# Mutating a Minibinder Against a Bacterial Nuclear Transport Factor 2 Family Protein

Target sequence: MILLFLAIGSSDNSDSKKTTKDPRTQRIESQFSQWDGSHRNLVKLIKESMNDAKSFEHVETSYWDMGEYLIVKTTFRGKNAFGGVVKNWVKAKVDLDGNILEVLEQGP

Starting minibinder sequence: DKEVKLTKKQAKRVLRALDSEGDYVAIPKKGNEAIYRLLKKNGVDVSESESVYIFSRKKLKKSDKKIRKELKEQ

The predicted pose of the binder on its target:
């Protein structure tokens, strides 16, 4: 138990999740779109690699917090080279400012 | 606790989070207040900014069966 945080969560705000938000949390949250929850920079990178970027449809974004960086997974749909709509995902290493450091995996 | 009613779209978003991977999921705040209430009802802490909710997928998974049953009954 971190005693400092117990003292800060003192009192009246131990159950409130939004009384004071730490800068690291805000830094991470700013990476995600208010419109669909996607990771802004990862979507940009995905669209740059697509045959038909206009067909991009965000499905879901999740992440792992690794401390000094995030691993972000985005699932999306889009048209392949043959015009078929397929579902894909990409995992990428992302710094705390949202810069894409490395694409780690992709699939189905 | 009162039942939290979700639209079909909102329920689909929750089910996707359960079926996905990763420790955290981000969703837009606008139009998803009912999801926020469902998460809180199930003991899932939600970090919120002005624009997104971020919540622990691991904690959500601990209530997987309960949530799926509740959504099926709606």
């Amino acid at each position: 138990m971190i005693l400092l945080f117990l003292a800060i969560g003192s009192s009246d705000n131990s159950d409130s999740k939004k009384t004071t938000k730490d800068p690291r949390t805000q830094r991470i949250e700013s990476q995600f779109s208010q419109w669909d929850g996607s990771h802004r920079n990862l979507v940009k990178l995905i669209k740059e690699s697509m045959n038909d970027a206009k067909s991009f449809e965000h499905v879901e974004t999740s992440y792992w917090d690794m401390g000094e960086y995030l691993i972000v997974k985005t699932t999306f749909r889009g048209k392949n080279a043959f015009g078929g709509v397929v579902k894909n995902w990409v995992k990428a290493k992302v710094d705390l400012d949202g810069n894409i450091l490395e694409v780690l995996e992709q699939g189905p | 606790d009162k039942e939290v009613k979700l639209t079909k779209k909102q329920a689909k978003r929750v089910l996707r989070a359960l079926d996905s991977e990763g420790d955290y999921v981000a969703i837009p705040k606008k139009g998803n207040e009912a999801i926020y209430r469902l998460l809180k009802k199930n003991g899932v802490d939600v970090s919120e900014s002005e624009s997104v909710y971020i919540f622990s997928r691991k904690k959500l998974k601990k209530s997987d069966k309960k949530i799926r049953k509740e959504l099926k009954e709606q």

The target was a bacterial protein of the nuclear transport factor 2 family. Its site centred on a strand running from Val59 to Asp65, with Lys73 and Lys91 nearby, and extended to Lys21, the helical residue Glu29 and a loop from Phe32 to Gly37.

The 74-residue binder began with its Asp23 and Tyr24 paired, backbone to backbone, with target Tyr63. Its first helix, its second strand and adjoining loops supplied further contacts. All structures and binding effects described here were computed, not measured. Each mutant was made from, and compared with, the best design so far, called the working design.

## 1. Tyr24Met/Ala26Asp

The Tyr24Met/Ala26Asp mutant was predicted to bind the target far worse. In the binder's first strand, Tyr24 had rested against target Tyr63 and Ala26 against target Phe32. The mutant could not be placed reliably. Losing an aromatic ring or putting a charge beside a phenyl group could each have been responsible.

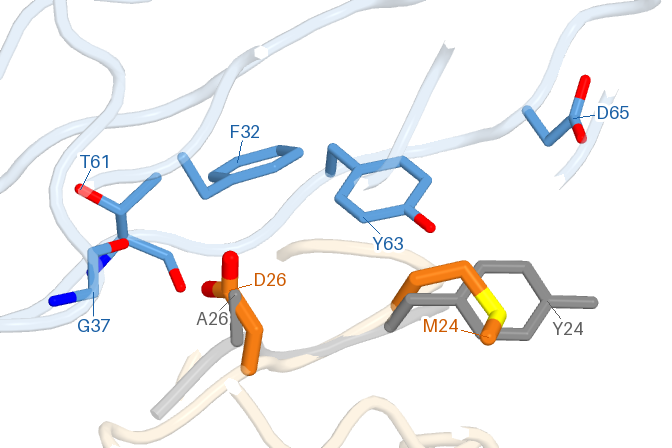
Tyr24Met/Ala26Asp laid onto the earlier pose, with old side chains gray, new ones orange, and target residues, including Phe32 and Tyr63, blue. Here and below, any dashes link polar atoms that lie close in one sampled model; the discussion ignores those that don't recur across predictions.

## 2. Tyr24Val

According to the prediction, Tyr24Val bound far worse than the working design, and no dependable complex emerged. Valine suits strands and retains the backbone groups needed for pairing, so the result suggested that the tyrosine side chain itself mattered, probably through its contact with target Tyr63.

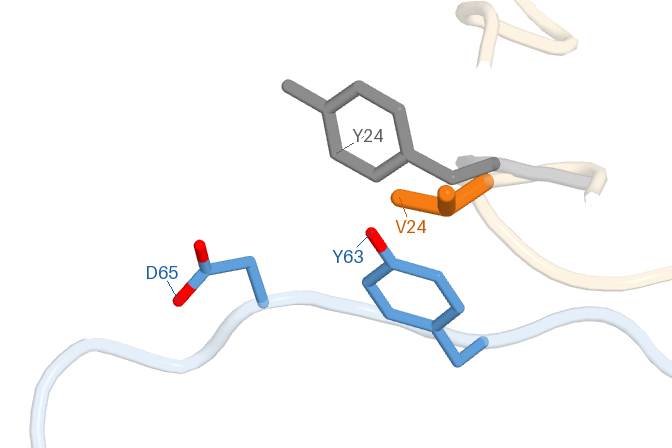
Tyr24Val laid onto the earlier pose, beside target Tyr63 and Asp65.

## 3. Arg16Lys

Arg16Lys was a predicted loss for binding. Arg16, in the binder's first helix, had lain against target Val59, whereas the mutant's position was uncertain. Because lysine preserves the positive charge, arginine's longer reach or flat guanidinium group may have been what counted.

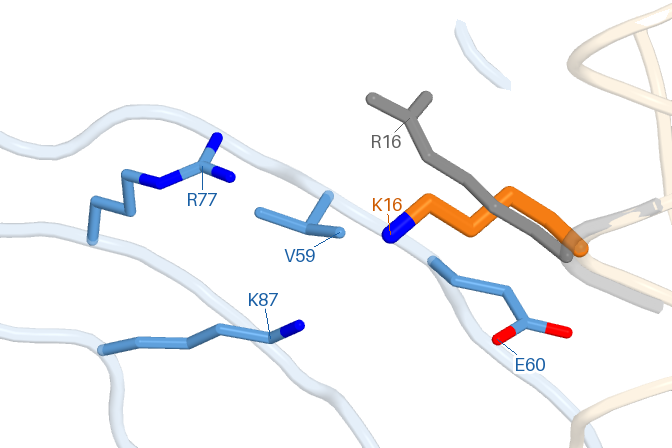
Arg16Lys near target Val59, Glu60 and Arg77.

## 4. Arg13Glu

With Arg13Glu, binding was expected to stay about level with the working design. Arg13, also in the first helix, had only grazed target Asp36, and glutamate made no lasting contact. Binder Arg16 gained a contact with target Glu60, while binder Ala17 lost its hydrogen bond to that residue. Position 13 appeared peripheral enough to tolerate charge reversal, but the mutation was not kept.

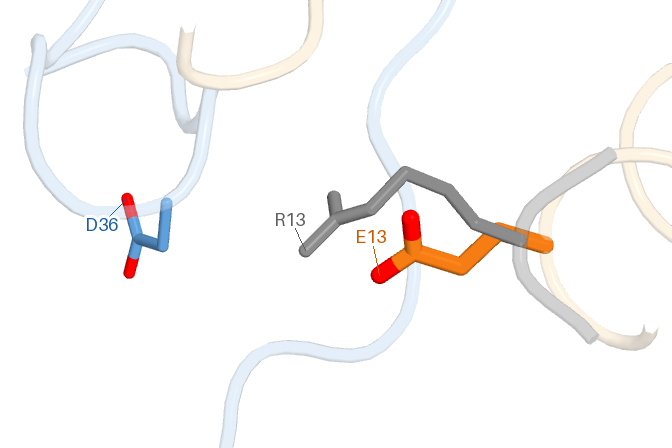
Arg13Glu near target Asp36.

## 5. Ala17Leu

The computed verdict on Ala17Leu was a large loss. The backbone of Ala17, in the first helix, had hydrogen-bonded to target Glu60. Leucine left the binding arrangement unresolved, perhaps because its bulk prevented so close an approach.

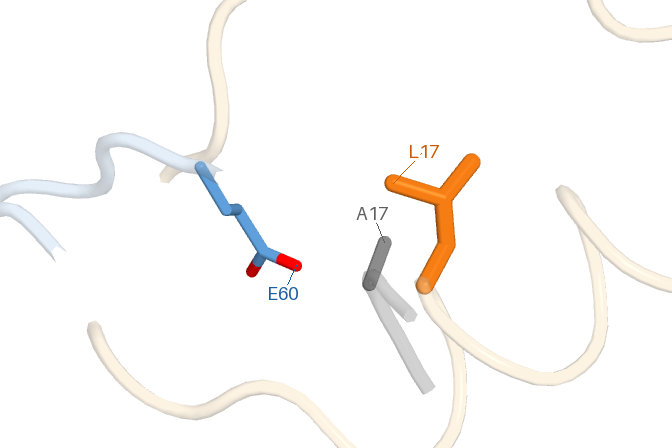
Ala17Leu beside target Glu60.

## 6. Glu21Ala

Glu21Ala was predicted to strongly disfavor complex formation. From a binder loop, Glu21 had formed salt bridges with target Lys73 and Lys91, leaned on Trp64 and hydrogen-bonded through its backbone to Ser62. The mutant had no reliable placement, plausibly because alanine offers neither the charge nor the reach for this basic patch.

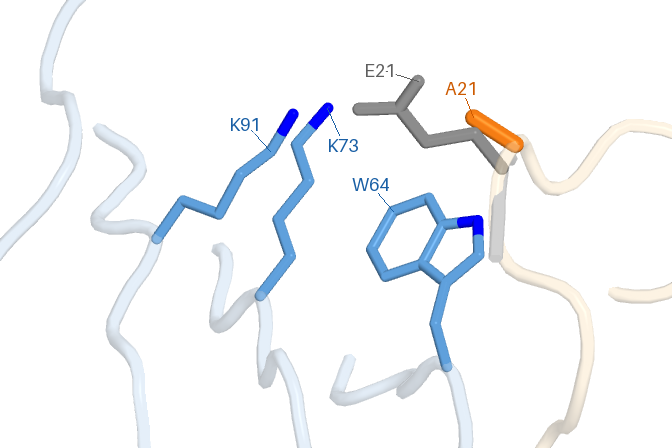
Glu21Ala among target Trp64, Lys73 and Lys91.

## 7. Tyr24Glu/Ile27Met

The Tyr24Glu/Ile27Met mutant was modelled as binding far worse, with no trustworthy complex. Both mutations lay in the first strand, where Tyr24 had met target Tyr63 and Ile27 had merely brushed target Gly37. Given Tyr24Val, removal of the ring was a likely cause, although methionine could have contributed.

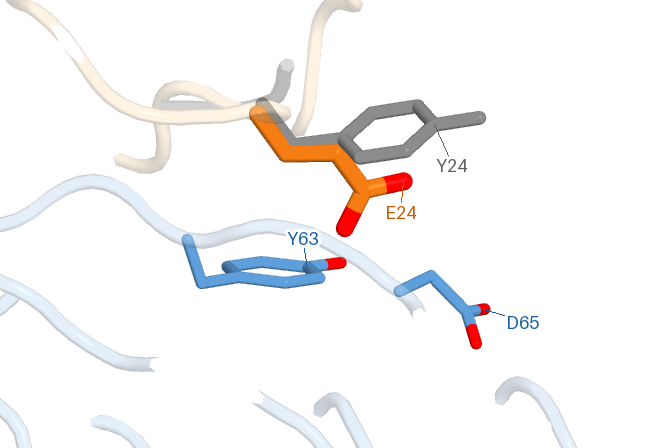
Tyr24Glu laid onto the earlier pose, beside target Tyr63 and Asp65.

## 8. Val52Ser

The prediction had Val52Ser binding far worse than the working design. Val52, in the binder's second strand, had sat against target Phe32, and the mutant found no well-defined position. A small, polar serine would presumably cover that hydrophobic ring poorly.

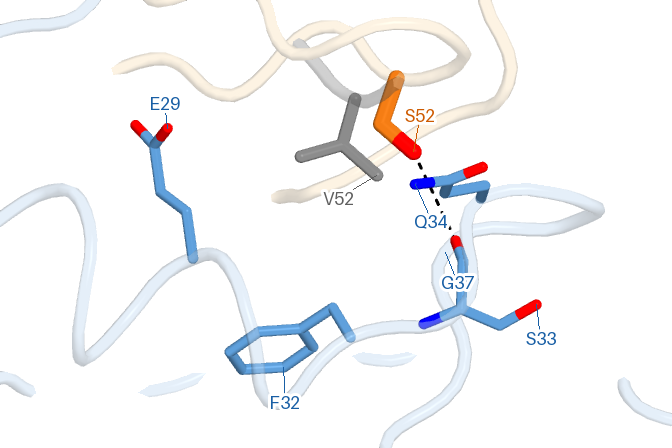
Val52Ser near target Glu29, Phe32 and Gln34.

## 9. Ser49Gln

Ser49Gln was a loss for predicted binding. Ser49, in a binder loop, had fitted against target Glu29, but the new contacts could not be established. Both side chains are polar and uncharged, which pointed to glutamine's extra length as a possible difficulty. The starting sequence remained the working design.

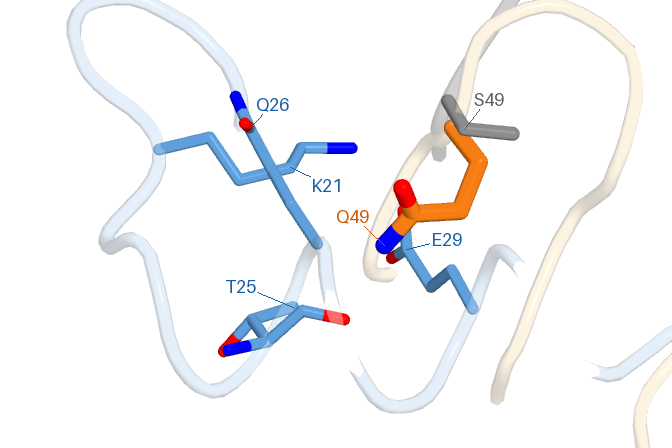
Ser49Gln laid onto the earlier pose, near target Lys21, Thr25 and Glu29.

## 10. Asp23Gln/Ser63Ala

With Asp23Gln/Ser63Ala, binding was expected to increase, and this mutant became the working design. In the first strand, Gln23 preserved the backbone pairing with target Tyr63 and the packing against Trp64, and added a hydrogen bond to the backbone of target Asp65. A longer, neutral amide may have suited the approach to this acidic residue.

Binder position 63, in the third helix, had no persistent target contact before or after. Gln23 therefore offered the readier explanation, but the mutations were not tested separately.

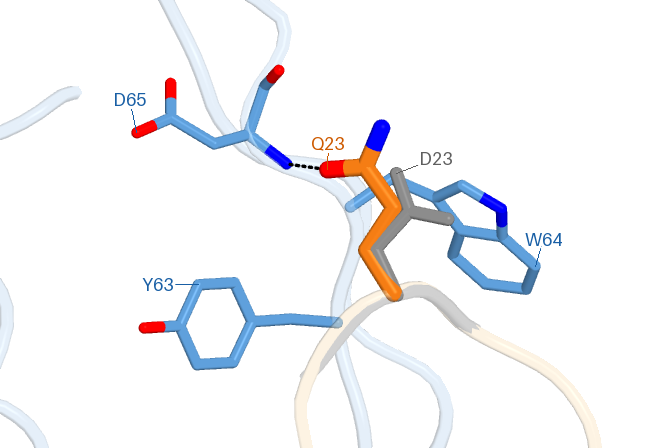
Asp23Gln alongside target Tyr63, Trp64 and Asp65.

## 11. Glu21Gln/Ser51Ala

For Glu21Gln/Ser51Ala, the computed verdict was a large loss, and the complex became uncertain. Glutamine kept the approximate shape of binder Glu21 but lacked the charge that had paired with target Lys73 and Lys91. This agreed with Glu21Ala, although the binder's loop residue Ser51 had touched target Gln34 and its replacement might also have mattered.

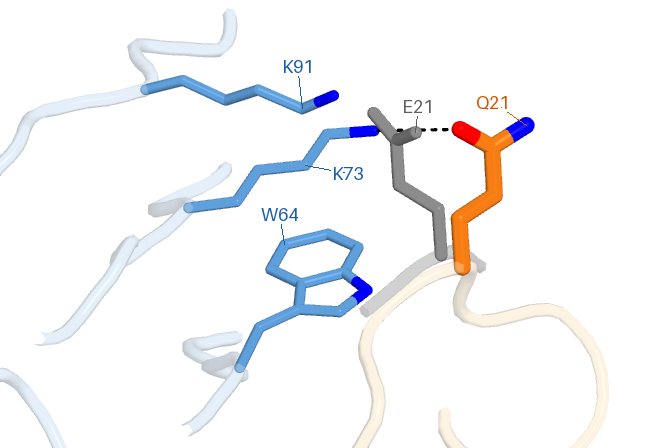
Glu21Gln among target Trp64, Lys73 and Lys91.

## 12. Arg13Glu/Ile27Asn

Arg13Glu/Ile27Asn was expected to weigh heavily against complex formation, and it yielded no credible arrangement. The original residues had only skimmed target Asp36 and Gly37, respectively, so the contacts did not explain the result. Since Arg13Glu alone had been neutral in the starting design, suspicion fell on Ile27Asn, which may have disturbed the binder's own hydrophobic packing.

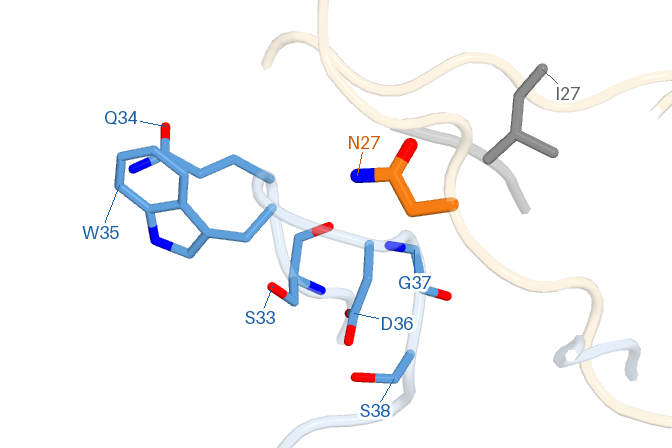
Ile27Asn laid onto the earlier pose, near target Trp35, Asp36 and Gly37.

## 13. Gln23Gly/Pro28Ser

The Gln23Gly/Pro28Ser mutant was predicted to bind far worse and could not be positioned with confidence. In the first strand, Gln23 had engaged target Tyr63, Trp64 and Asp65, while Pro28 had rested on target Trp35 and Asp36. Glycine may have cost contacts and rigidity, and serine may have been too polar beside tryptophan. Their effects could not be separated.

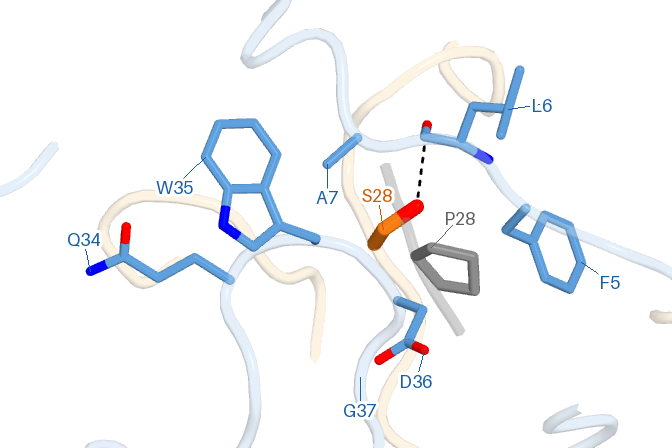
Pro28Ser near target Gln34, Trp35 and Asp36.

## 14. Ala17Ile

According to the prediction, Ala17Ile bound far worse than the working design. Like leucine, isoleucine gave no settled complex. The agreement strengthened the inference that there was little spare room where the binder's helical backbone met target Glu60.

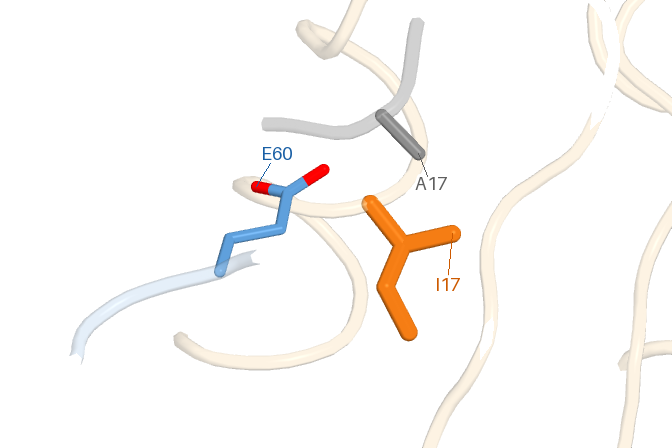
Ala17Ile beside target Glu60.

## 15. Glu33Lys

Glu33Lys was a predicted gain for binding and was carried forward. Neither residue at this position in the binder's second helix held a steady contact with the target, although binder Ser47 acquired a hydrogen bond to target Lys21. Direct contacts at position 33 thus gave no explanation. The charge reversal may have complemented the site's many acidic residues from a distance.

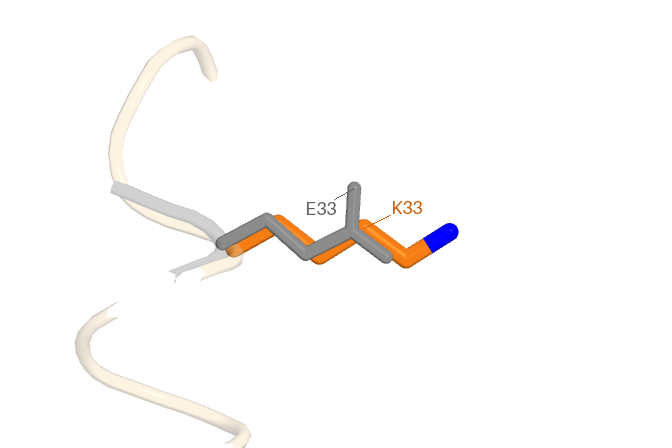
Glu33Lys, with no target residue close enough to be drawn.

## 16. Pro28Tyr

With Pro28Tyr, binding was expected to fall far below that of the working design. The compact proline had fitted against target Trp35 and Asp36, whereas tyrosine left the binder without a reliable placement. Its large ring probably could not be accommodated against this target loop.

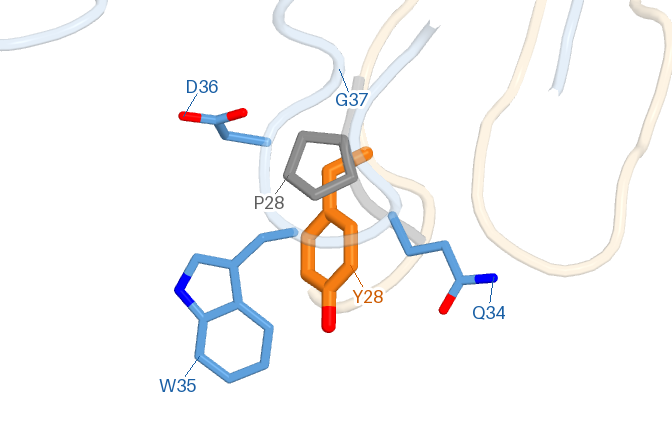
Pro28Tyr beside target Trp35 and Asp36.

## 17. Pro28Ala

The computed verdict on Pro28Ala was a gain, and the mutation joined the working design. Alanine maintained the packing against target Trp35 and Asp36. It also restored the backbone NH that proline lacks, and may have eased the strand's geometry while remaining small and nonpolar. Elsewhere, binder Arg16 came close to target Arg77, a meeting of like charges that would not account for the improvement.

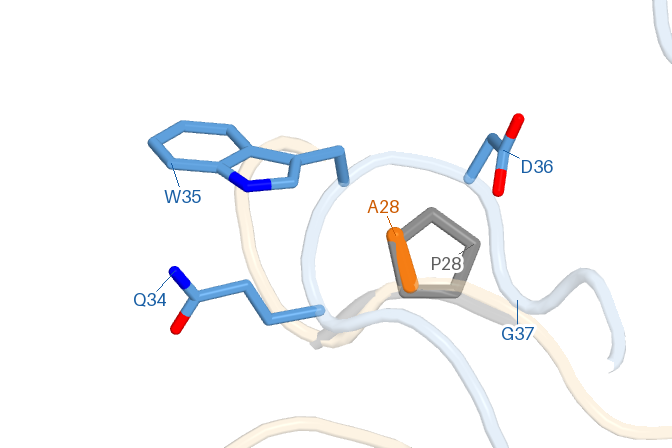
Pro28Ala beside target Trp35 and Asp36.

## 18. Gln23Tyr

Gln23Tyr was predicted to make complex formation much less favorable, and its contacts could not be assigned. Although an aromatic ring might seem a good partner for target Trp64, tyrosine may have been too bulky and rigid to reproduce glutamine's hydrogen bond to the backbone of target Asp65.

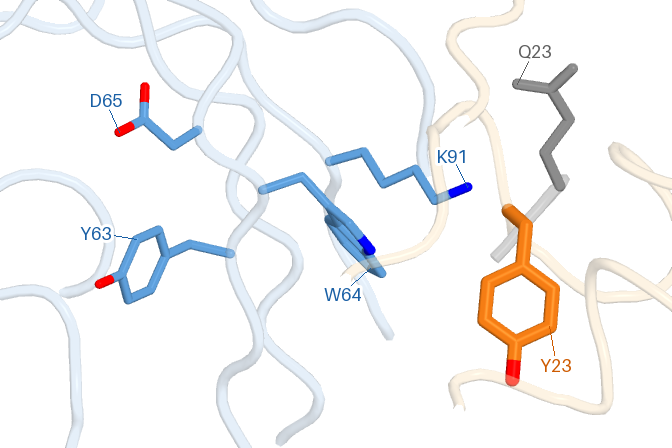
Gln23Tyr near target Tyr63, Trp64 and Asp65.

## 19. Gly22Leu

The Gly22Leu mutant was modelled as binding far worse, with no clear position on the target. Gly22 had made only glancing contact with target Ser62, Tyr63 and Trp64, but it linked binder Glu21 to the first strand. Leucine may have crowded this junction or resisted a loop conformation accessible to glycine.

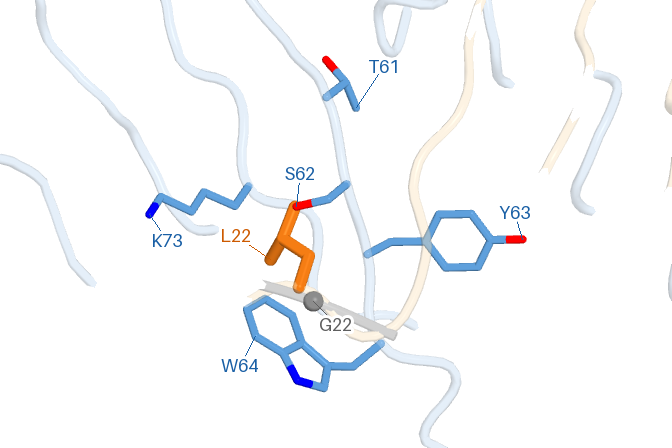
Gly22Leu laid onto the earlier pose, near target Ser62, Tyr63 and Trp64.

## The final design

Best sequence overall: DKEVKLTKKQAKRVLRALDSEGQYVAIAKKGNKAIYRLLKKNGVDVSESESVYIFSRKKLKKADKKIRKELKEQ

This design carried Asp23Gln/Pro28Ala/Glu33Lys/Ser63Ala and was predicted to bind far better than the starting design. Its confidently modelled interface also showed binder Val25 against target Glu60, binder Ala26 paired through the backbone with target Thr61, and binder Ile54 touching target Phe32 as well as Glu29 and Tyr63.

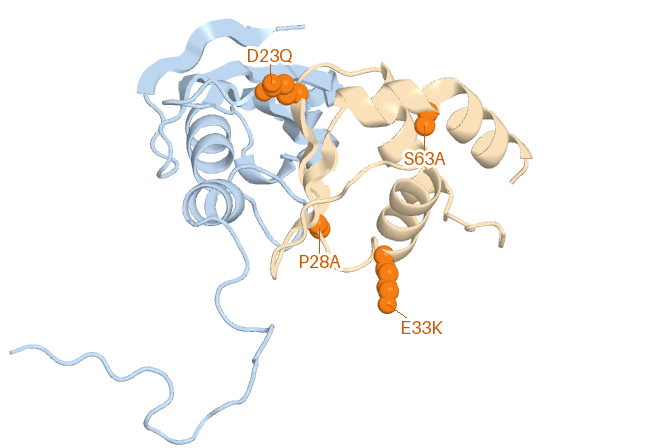
The whole final complex, with the target pale blue, the binder pale orange and the side chains that differ from the start as orange spheres.

## What the target wanted from a binder

The predictions favored a binder strand paired with the target backbone at Thr61 and Tyr63. Around that pairing, they preferred an acidic Glu21 facing target Lys73 and Lys91, a flexible, neutral Gln23 reaching past target Trp64 to Asp65, and an aromatic Tyr24 against target Tyr63. The binder's nonpolar Ala26, Val52 and Ile54 covered target Phe32, and a small alanine at position 28 suited target Trp35 and Asp36. Arginine was preferred to lysine at binder position 16, and lysine to glutamate at position 33, outside the interface.

The predictions argued against added bulk at binder positions 17, 22, 28 and 49, tyrosine at 23, loss of the charge at 21 or the ring at 24, and a polar residue at 52. On the weaker evidence of double mutants, they also favored keeping positions 26 and 27 nonpolar.